Biochemist: The target is CymR, a helix-turn-helix transcriptional regulator from Bacillota: MQWNQATDYAFRVVLYLAGLPPGEVASGVIIADRQHIPHRFLQKIMRLLSAAGVVKSFRGVAGGFALAKAPAAISLYDVIVAMEGPLAIHRCLADRKACNRDCEQECPVHQALAGIQDRLAADLASVTFAALAAKANKSSRR

The starting design is a 92-residue minibinder: GPLSPEQKAILKELKEELKAIFEEYIDSDDKSDEAKEAFFKKLMAKFYEVEAKYPDKIVKAFEKAMHGYFMEVFDAEENGVEDKEEMKALLQ

Predicted structure:
């Protein structure tokens, strides 16, 4: 399973913003340059992250972007869902009608995959951008 | 604090240089991804020149103008605006 390229860039955006002092906004062009994000991805990333309530945009003389929530309230799961939509490791988990067997609630393969997906989602949700930002700061100090 | 009269004059000149960079892009017929990345690199080179030469108040004001112009021009382009004079009018 691989995330699309925009999702990789979105992780960089959120991590960058999580490292800013509280209340500080950053311009999109600066974020894109410092995070080596091609400019054509920036608008899409910010639109999707804003729609999901992960970032907010400011206009006027204070223009730029900031996190909409504290870094401790933002997880890898939140960013993945914002960029990819609901997590689904198999077609049956995304849409029960996609299963050509129409296996209902009794399919043991579906039930096993649903359990795995729930654990994956929980693991991703446990990784916050506060924790990631703290690790990045320790690495910079070395 | 607010910019001094001298700092405002400096910022005005820096914004004219910034507008010239955007106008060069707007006037160009080449809107390929390569041309856009070259334009982006030119903007950032100008930003780092300004950052190295001027006080933080001027740098922050320049950054905000650059961000504003960038978002206005690229939002208008995405919305199908093709008139070069209409695009240039976004650079206040």
């Amino acid at each position: 399973m691989q995330w699309n390229q925009a999702t990789d860039y979105a992780f960089r955006v959120v991590l960058y913003l999580a490292g800013l002092p509280p209340g500080e906004v950053a311009s999109g062009v600066i974020i894109a340059d410092r995070q080596h994000i091609p400019h054509r991805f920036l608008q899409k990333i910010m639109r999707l992250l804003s729609a999901a309530g992960v970032v907010k945009s400011f206009r006027g003389v204070a223009g730029g972007f900031a996190l909409a929530k504290a870094p401790a309230a933002i997880s890898l799961y939140d960013v993945i869902v914002a960029m990819e939509g609901p997590l689904a490791i198999h077609r049956c988990l995304a849409d029960r009608k996609a299963c050509n067997r129409d296996c209902e609630q009794e399919c043991p393969v579906h039930q096993a995959l649903a359990g795995i997906q729930d654990r994956l989602a929980a693991d991703l949700a446990s990784v916050t951008f506060a924790a990631l930002a703290a690790k990045a700061n320790k690495s910079s100090r070395r | 604090g607010p910019l001094s009269p001298e700092q405002k004059a400096i910022l005005k000149e820096l914004k004219e240089e910034l507008k010239a960079i955007f106008e060069e892009y707007i006037d160009s017929d080449d809107k390929s991804d390569e041309a856009k990345e070259a334009f982006f690199k030119k903007l950032m080179a100008k930003f780092y020149e300004v950052e190295a030469k001027y006080p933080d108040k001027i740098v922050k004001a320049f950054e905000k103008a650059m961000h504003g112009y960038f978002m206005e021009v690229f939002d208008a382009e995405e919305n199908g605006v093709e008139d070069k004079e209409e695009m240039k009018a976004l650079l206040q």

How does it sit?

Structural biologist: Its second helix lies against target Val29, Ile30, Asp33 and His39, while its third runs from target Ser27 and the loop around Gly63 to Gln43 and Arg47. All structures and outcomes here are computed, with no experiment behind them.

Biochemist: Take glutamine in place of Lys36, which touches target His39, and tryptophan in place of Met44, which meets target Val29, Ile30 and Asp33. Is the binder predicted to become less sticky?

Structural biologist: Yes, less sticky than the start, our baseline. No reliable pose emerges. Tryptophan may be too bulky, but either mutation could be responsible.

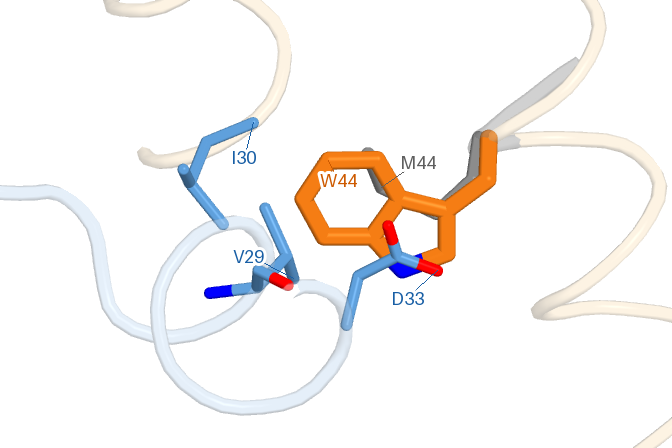
Tryptophan (orange) in place of Met44 (gray), overlaid on the baseline pose, with target Val29, Ile30 and Asp33 (blue). The close-ups each come from a single predicted structure, whose polar contacts are dashed; the text goes by what most predictions agree on, which may be fewer bonds.

Biochemist: Binder Phe40 rests against target Val29, Ala32, Asp33 and His39. With leucine in its place, which is predicted to bind more tightly, candidate or baseline?

Structural biologist: The baseline. The candidate's placement is uncertain, so contacts cannot explain why.

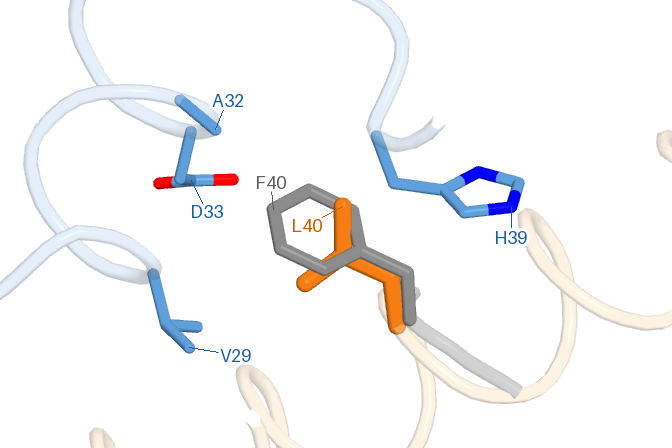
Leucine in place of Phe40, with target Val29, Ala32, Asp33 and His39.

Biochemist: With tyrosine in place of that same Phe40, does the modelled hold change?

Structural biologist: Not really. Tyrosine keeps only target His39. Elsewhere, binder Asp75 trades target Gln43 for Arg59, and binder His67 loses its hydrogen bond to target Gly28. Phenylalanine stays.

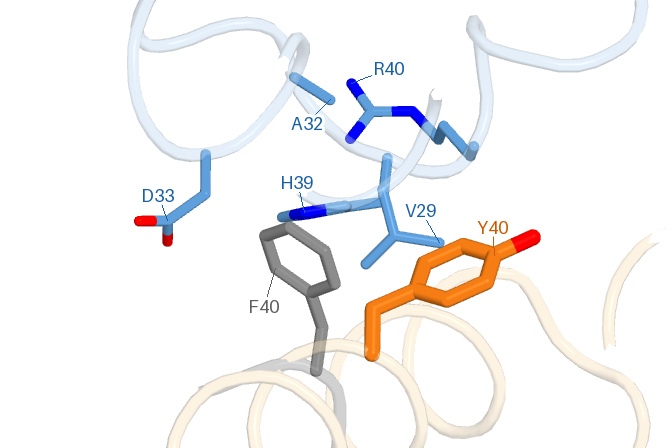
Tyrosine in place of Phe40, with target Val29, Asp33 and His39.

Biochemist: Binder Glu63 hydrogen-bonds to target Ser27 and touches Ile30. Should histidine in its place gain or lose predicted affinity?

Structural biologist: It likely loses affinity. There is no dependable pose, though histidine may be a poor substitute for glutamate as the serine's partner.

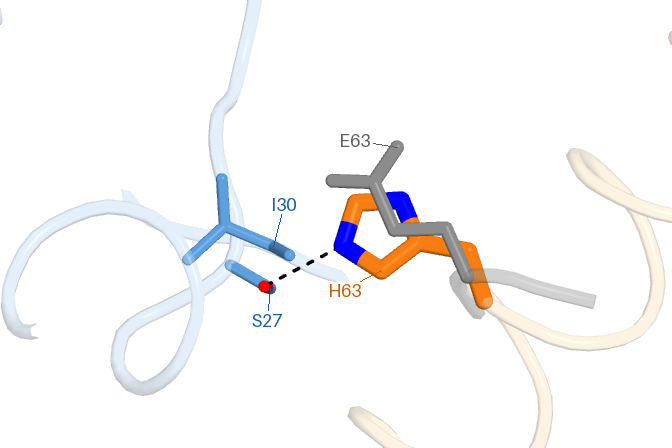
Histidine in place of Glu63, with target Ser27 and Ile30.

Biochemist: Is arginine in place of Glu78, which forms a salt bridge with target Arg47, a predicted improvement?

Structural biologist: No, it is on par, and glutamate stays. Reversing the charge might seem costly, but without a trustworthy pose the tie goes unexplained.

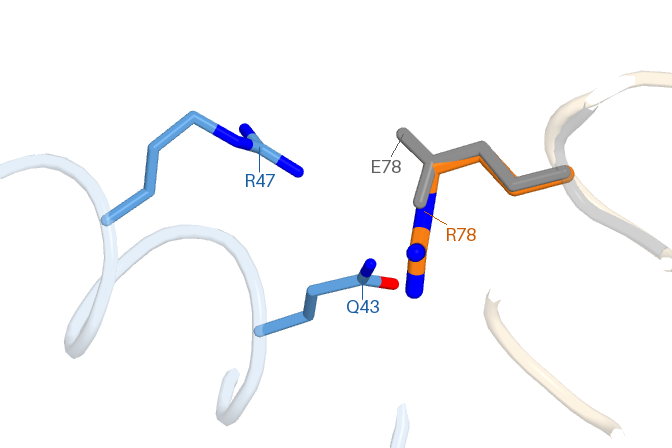
Arginine in place of Glu78, overlaid on the baseline pose, with target Gln43 and Arg47.

Biochemist: Consider aspartate in place of Phe40 and isoleucine in place of Met44, where both originals touch target Val29 and Asp33. Is the binder predicted to be less sticky?

Structural biologist: No, about equally sticky, so neither is kept. Aspartate touches target His39, isoleucine meets Val29 and Asp33, and contacts appear elsewhere with target Arg40. Gains may offset losses.

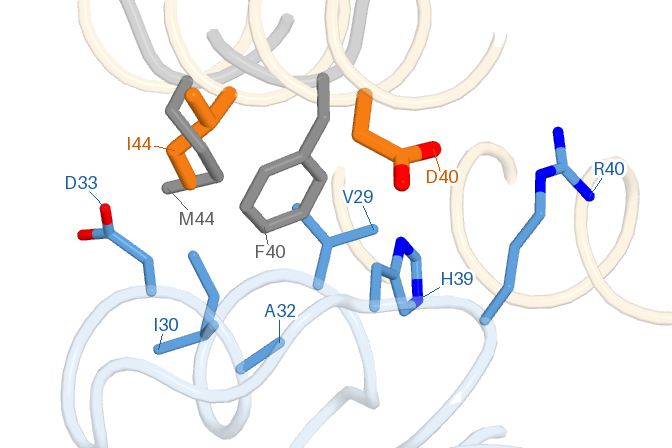
Aspartate in place of Phe40 and isoleucine in place of Met44, with target Val29, Asp33, His39 and Arg40.

Biochemist: With isoleucine in place of Met66, which touches target Val29, which design has the tighter computed binding?

Structural biologist: Neither; they look equivalent. Isoleucine reaches the same valine, suggesting either hydrophobic side chain serves. Methionine stays.

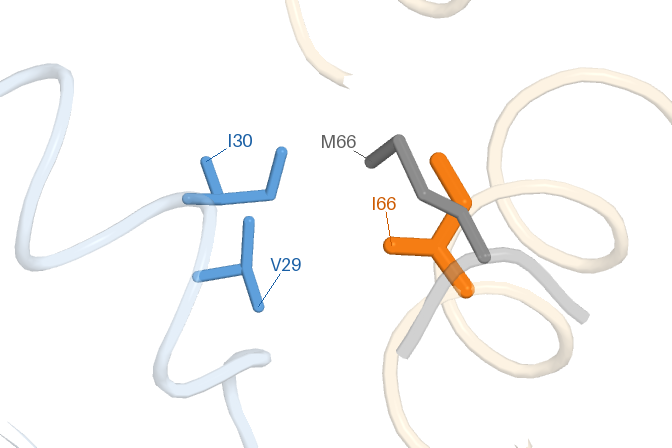
Isoleucine in place of Met66, with target Val29 and Ile30.

Biochemist: Binder Gly68 makes no lasting target contact. Does asparagine in its place alter the predicted hold?

Structural biologist: Yes, it holds on better and becomes the baseline. Asparagine lies against target Arg59 and Gly60, hydrogen-bonding to the latter's backbone. Nearby binder residues gain backbone bonds to target Ser27, Phe58 and Val61, although bonds to Gly28 and Gln43 disappear. Securing the loop probably helps.

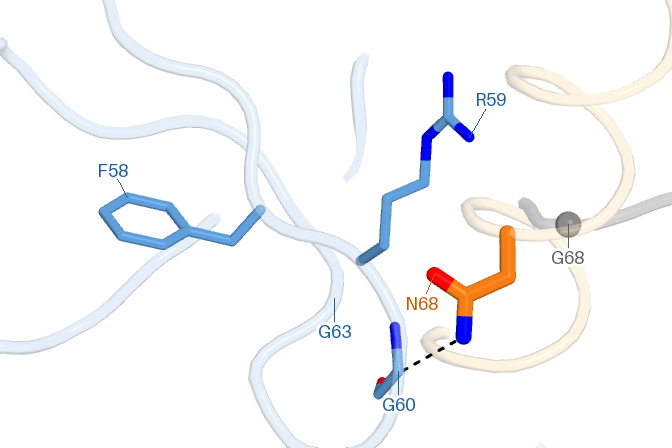
Asparagine in place of Gly68, with target Phe58, Arg59 and Gly60.

Biochemist: Binder Phe40 now touches only target His39. Is tyrosine in its place expected to gain or lose affinity here?

Structural biologist: Likely neither, and it is not kept. Tyrosine also meets that histidine, its hydroxyl apparently adding little.

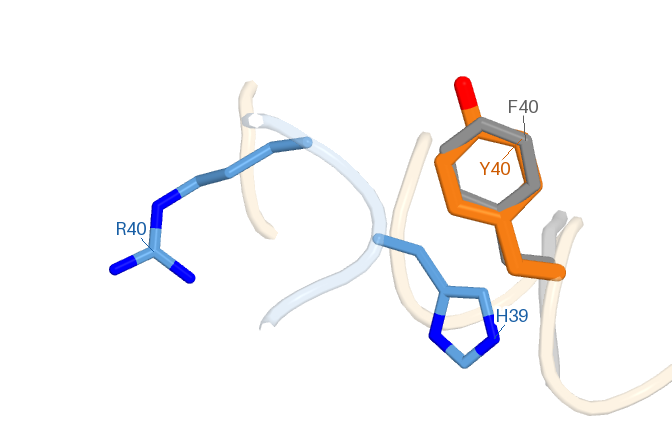
Tyrosine in place of Phe40, with target His39 and Arg40.

Biochemist: Binder Met71 lies against target Arg59 and Phe65. Does aspartate in its place improve predicted binding?

Structural biologist: No, it is a step backward. Aspartate forms a salt bridge with the arginine but loses the phenylalanine, suggesting that nonpolar packing matters more here than charge pairing.

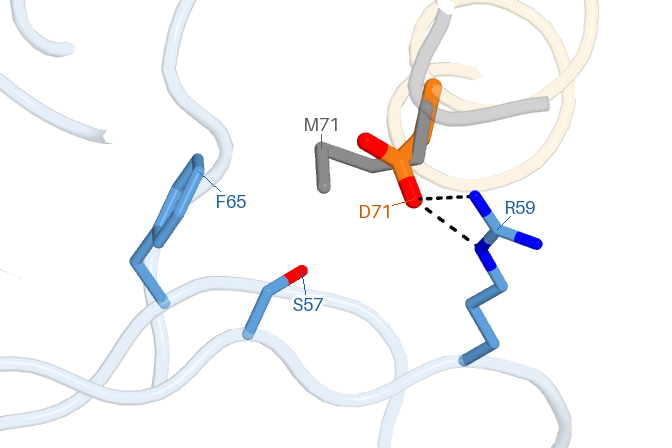
Aspartate in place of Met71, with target Ser57, Arg59 and Phe65.

Biochemist: And with threonine in place of that Met71, is the modelled binder less sticky?

Structural biologist: Yes, less sticky. Its pose is unresolved, but threonine, like aspartate, may lack methionine's nonpolar reach.

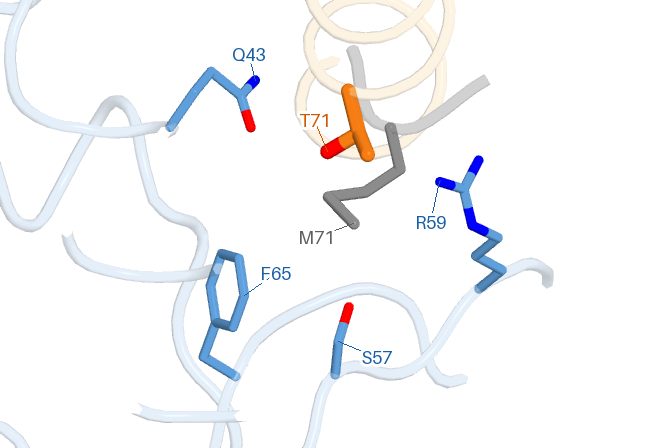
Threonine in place of Met71, with target Arg59 and Phe65.

Biochemist: Take valine in place of Met44, which still touches target Val29, Ile30 and Asp33. Which design is predicted to bind more tightly?

Structural biologist: The candidate, by far, and it becomes the baseline. Valine touches only target Asp33, but binder Leu43 now reaches target Val29, and binder Lys60 pairs with target Glu24. A compact side chain may let its neighbours settle closer.

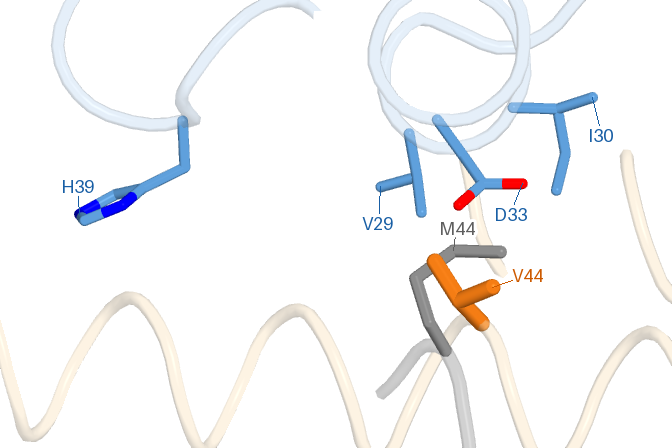
Valine in place of Met44, with target Val29, Ile30 and Asp33.

Biochemist: Binder Ala45 has no steady partner, while His67 touches target Ser27 and Gly63 through Phe65, bonding to the Phe58 and Gly64 backbones. Does glutamate in place of each change the predicted hold?

Structural biologist: Yes, it loses hold. Binder Glu45 makes no steady contact, and Glu67 hydrogen-bonds instead to target Ser27, Gly28 and Val29. Salt bridges to target Glu24 and Arg34 vanish. Losing histidine's fit may be responsible, though the mutations are not separated.

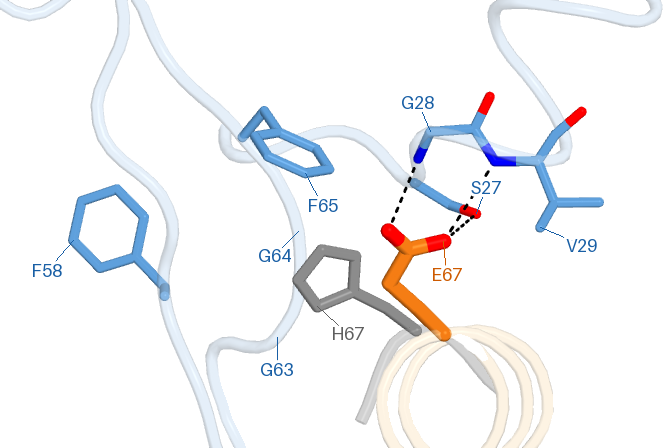
Glutamate in place of His67, with target Ser27, Gly28, Val29, Phe58 and Gly64.

Biochemist: Should leucine in place of Val44, which touches target Asp33, gain or lose predicted affinity?

Structural biologist: It likely loses affinity. Leucine adds contact with target Val29, but binder Met66 loses it, and the bridge to target Glu24 breaks. The longer side chain may prop the surfaces apart.

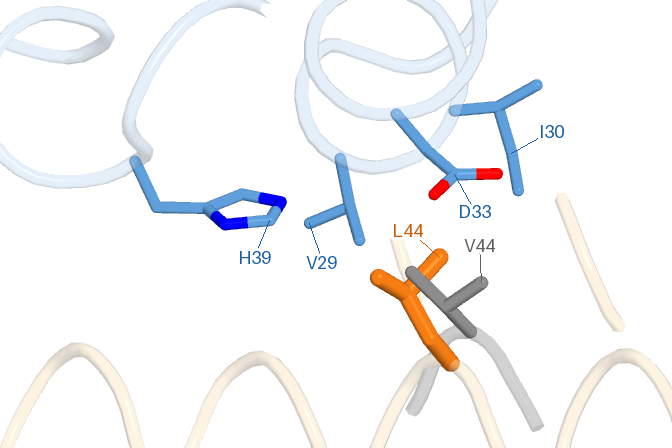
Leucine in place of Val44, with target Val29 and Asp33.

Biochemist: Is tyrosine in place of Phe47, which rests on target Ile30, a predicted improvement?

Structural biologist: No, it is on par. The ring keeps that contact, and the hydroxyl seems dispensable. Phenylalanine stays.

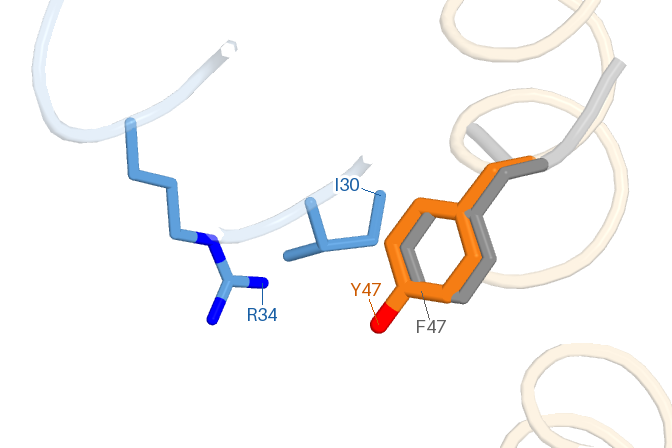
Tyrosine in place of Phe47, with target Ile30 and Arg34.

Biochemist: Take leucine in place of Phe40, now touching target Val29, Ala32 and His39, plus arginine in place of Tyr48, which hydrogen-bonds to target Asp33. Is the binder expected to be less sticky?

Structural biologist: Yes, less sticky. Arginine forms a salt bridge with that aspartate, while leucine retains only the valine. Leucine's earlier result makes it a suspect, but arginine's share is unknown.

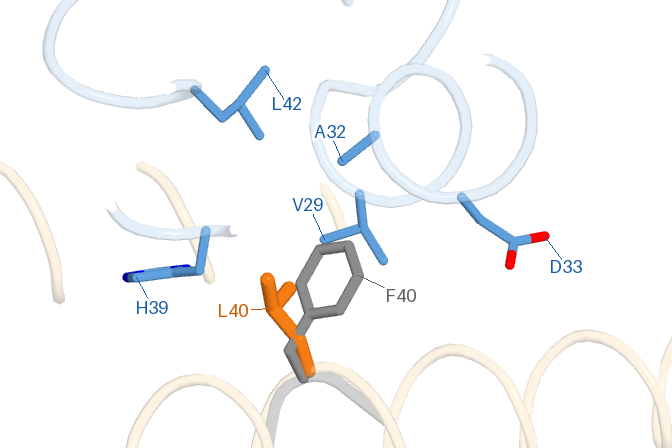
Leucine in place of Phe40, with target Val29, Ala32 and His39.

Biochemist: Binder Lys64 bonds to target Val61's backbone and touches Gly63; binder Phe74 meets target Gln43. With histidine in place of Lys64 and isoleucine in place of Phe74, which design has the tighter predicted binding?

Structural biologist: The candidate, so both mutations join the baseline. Histidine lies along target Val61, Ala62 and Gly63, bonding to the glycine's backbone, while isoleucine keeps Gln43. Broader loop contact may help, but neither mutation can be credited alone.

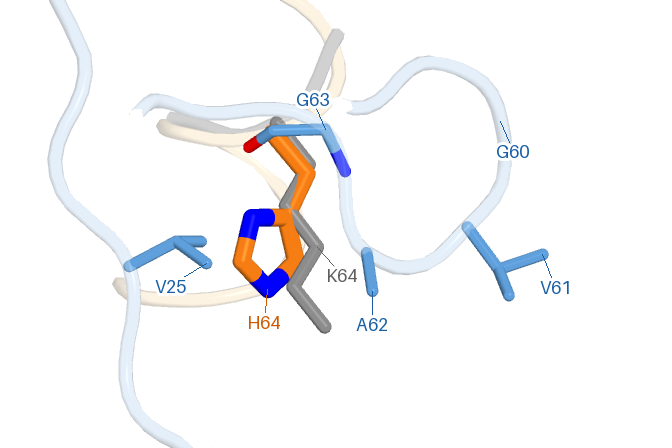
Histidine in place of Lys64, with target Val61, Ala62 and Gly63.

Biochemist: Binder His67 now adds a hydrogen bond with target Ser57 to its earlier contacts. Does glutamine in its place change the computed hold?

Structural biologist: Yes, it holds far less well. Glutamine touches target Ser27 and Gly63 and bonds to Gly28's backbone, losing the bonds to Ser57, Phe58 and Gly64. Binder Asn68 and Met71 also leave target Arg59. Histidine's ring, able to donate and accept hydrogen bonds in a fixed geometry, probably organizes this region.

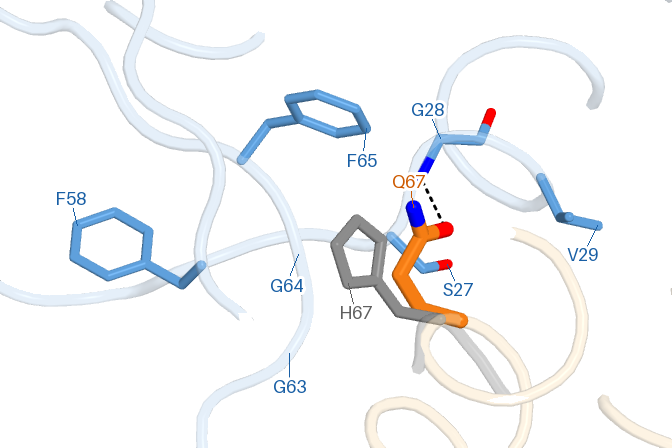
Glutamine in place of His67, with target Ser27, Gly28, Phe58, Gly63 and Gly64.

Biochemist: Consider phenylalanine in place of Glu63, which bonds to target Ser27's side chain and backbone, and glutamine in place of Glu78, still paired with target Arg47. Should predicted affinity rise or fall?

Structural biologist: It likely falls sharply. Phenylalanine lies on target Val25, Ala26 and Ser27 without those bonds, glutamine touches target Gln43, and the bridges to Arg47 and Glu24 disappear. Since position 78 tolerates arginine earlier, I suspect position 63, though this pair cannot prove it.

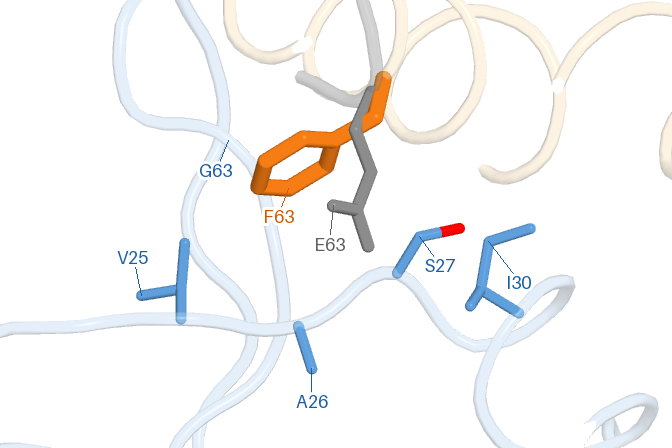
Phenylalanine in place of Glu63, with target Val25, Ala26 and Ser27.

Biochemist: Which design ranks best overall?

Structural biologist: The one with valine in place of Met44, histidine in place of Lys64, asparagine in place of Gly68 and isoleucine in place of Phe74. Its interface is confidently modelled, and its predicted binding is far better than the start's: GPLSPEQKAILKELKEELKAIFEEYIDSDDKSDEAKEAFFKKLVAKFYEVEAKYPDKIVKAFEHAMHNYFMEVIDAEENGVEDKEEMKALLQ

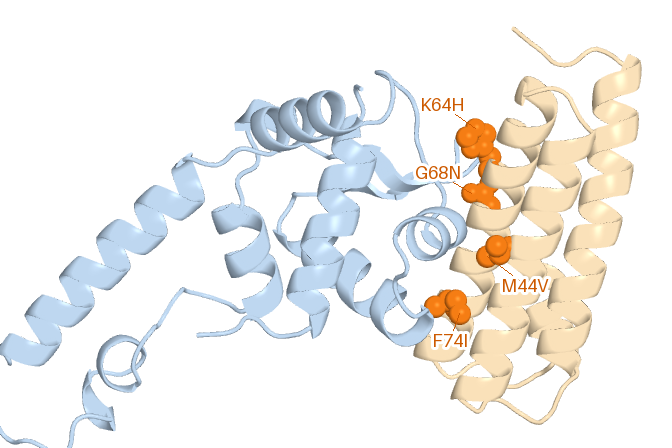
The final complex, with the target pale blue, the binder pale orange and side chains differing from the start as orange spheres.

Biochemist: So what does this target want from a binder?

Structural biologist: On the binder's third helix, the predictions favor well-placed hydrogen bonds: Glu63 to target Ser27, His67 to target Ser57, Phe58 and Gly64, and Asn68 to target Gly60. They also favor a long nonpolar side chain at binder position 71, and His64 with Ile74 as a pair. On the second helix, they favor compact Val44 amid hydrophobic residues covering target Val29 and Ile30.

Binder positions 40, 47 and 66 tolerate some substitutions. The predictions argue against leucine at 40, longer side chains at 44, short polar ones at 71, and replacing Glu63 or His67, even when the replacement brings new contacts.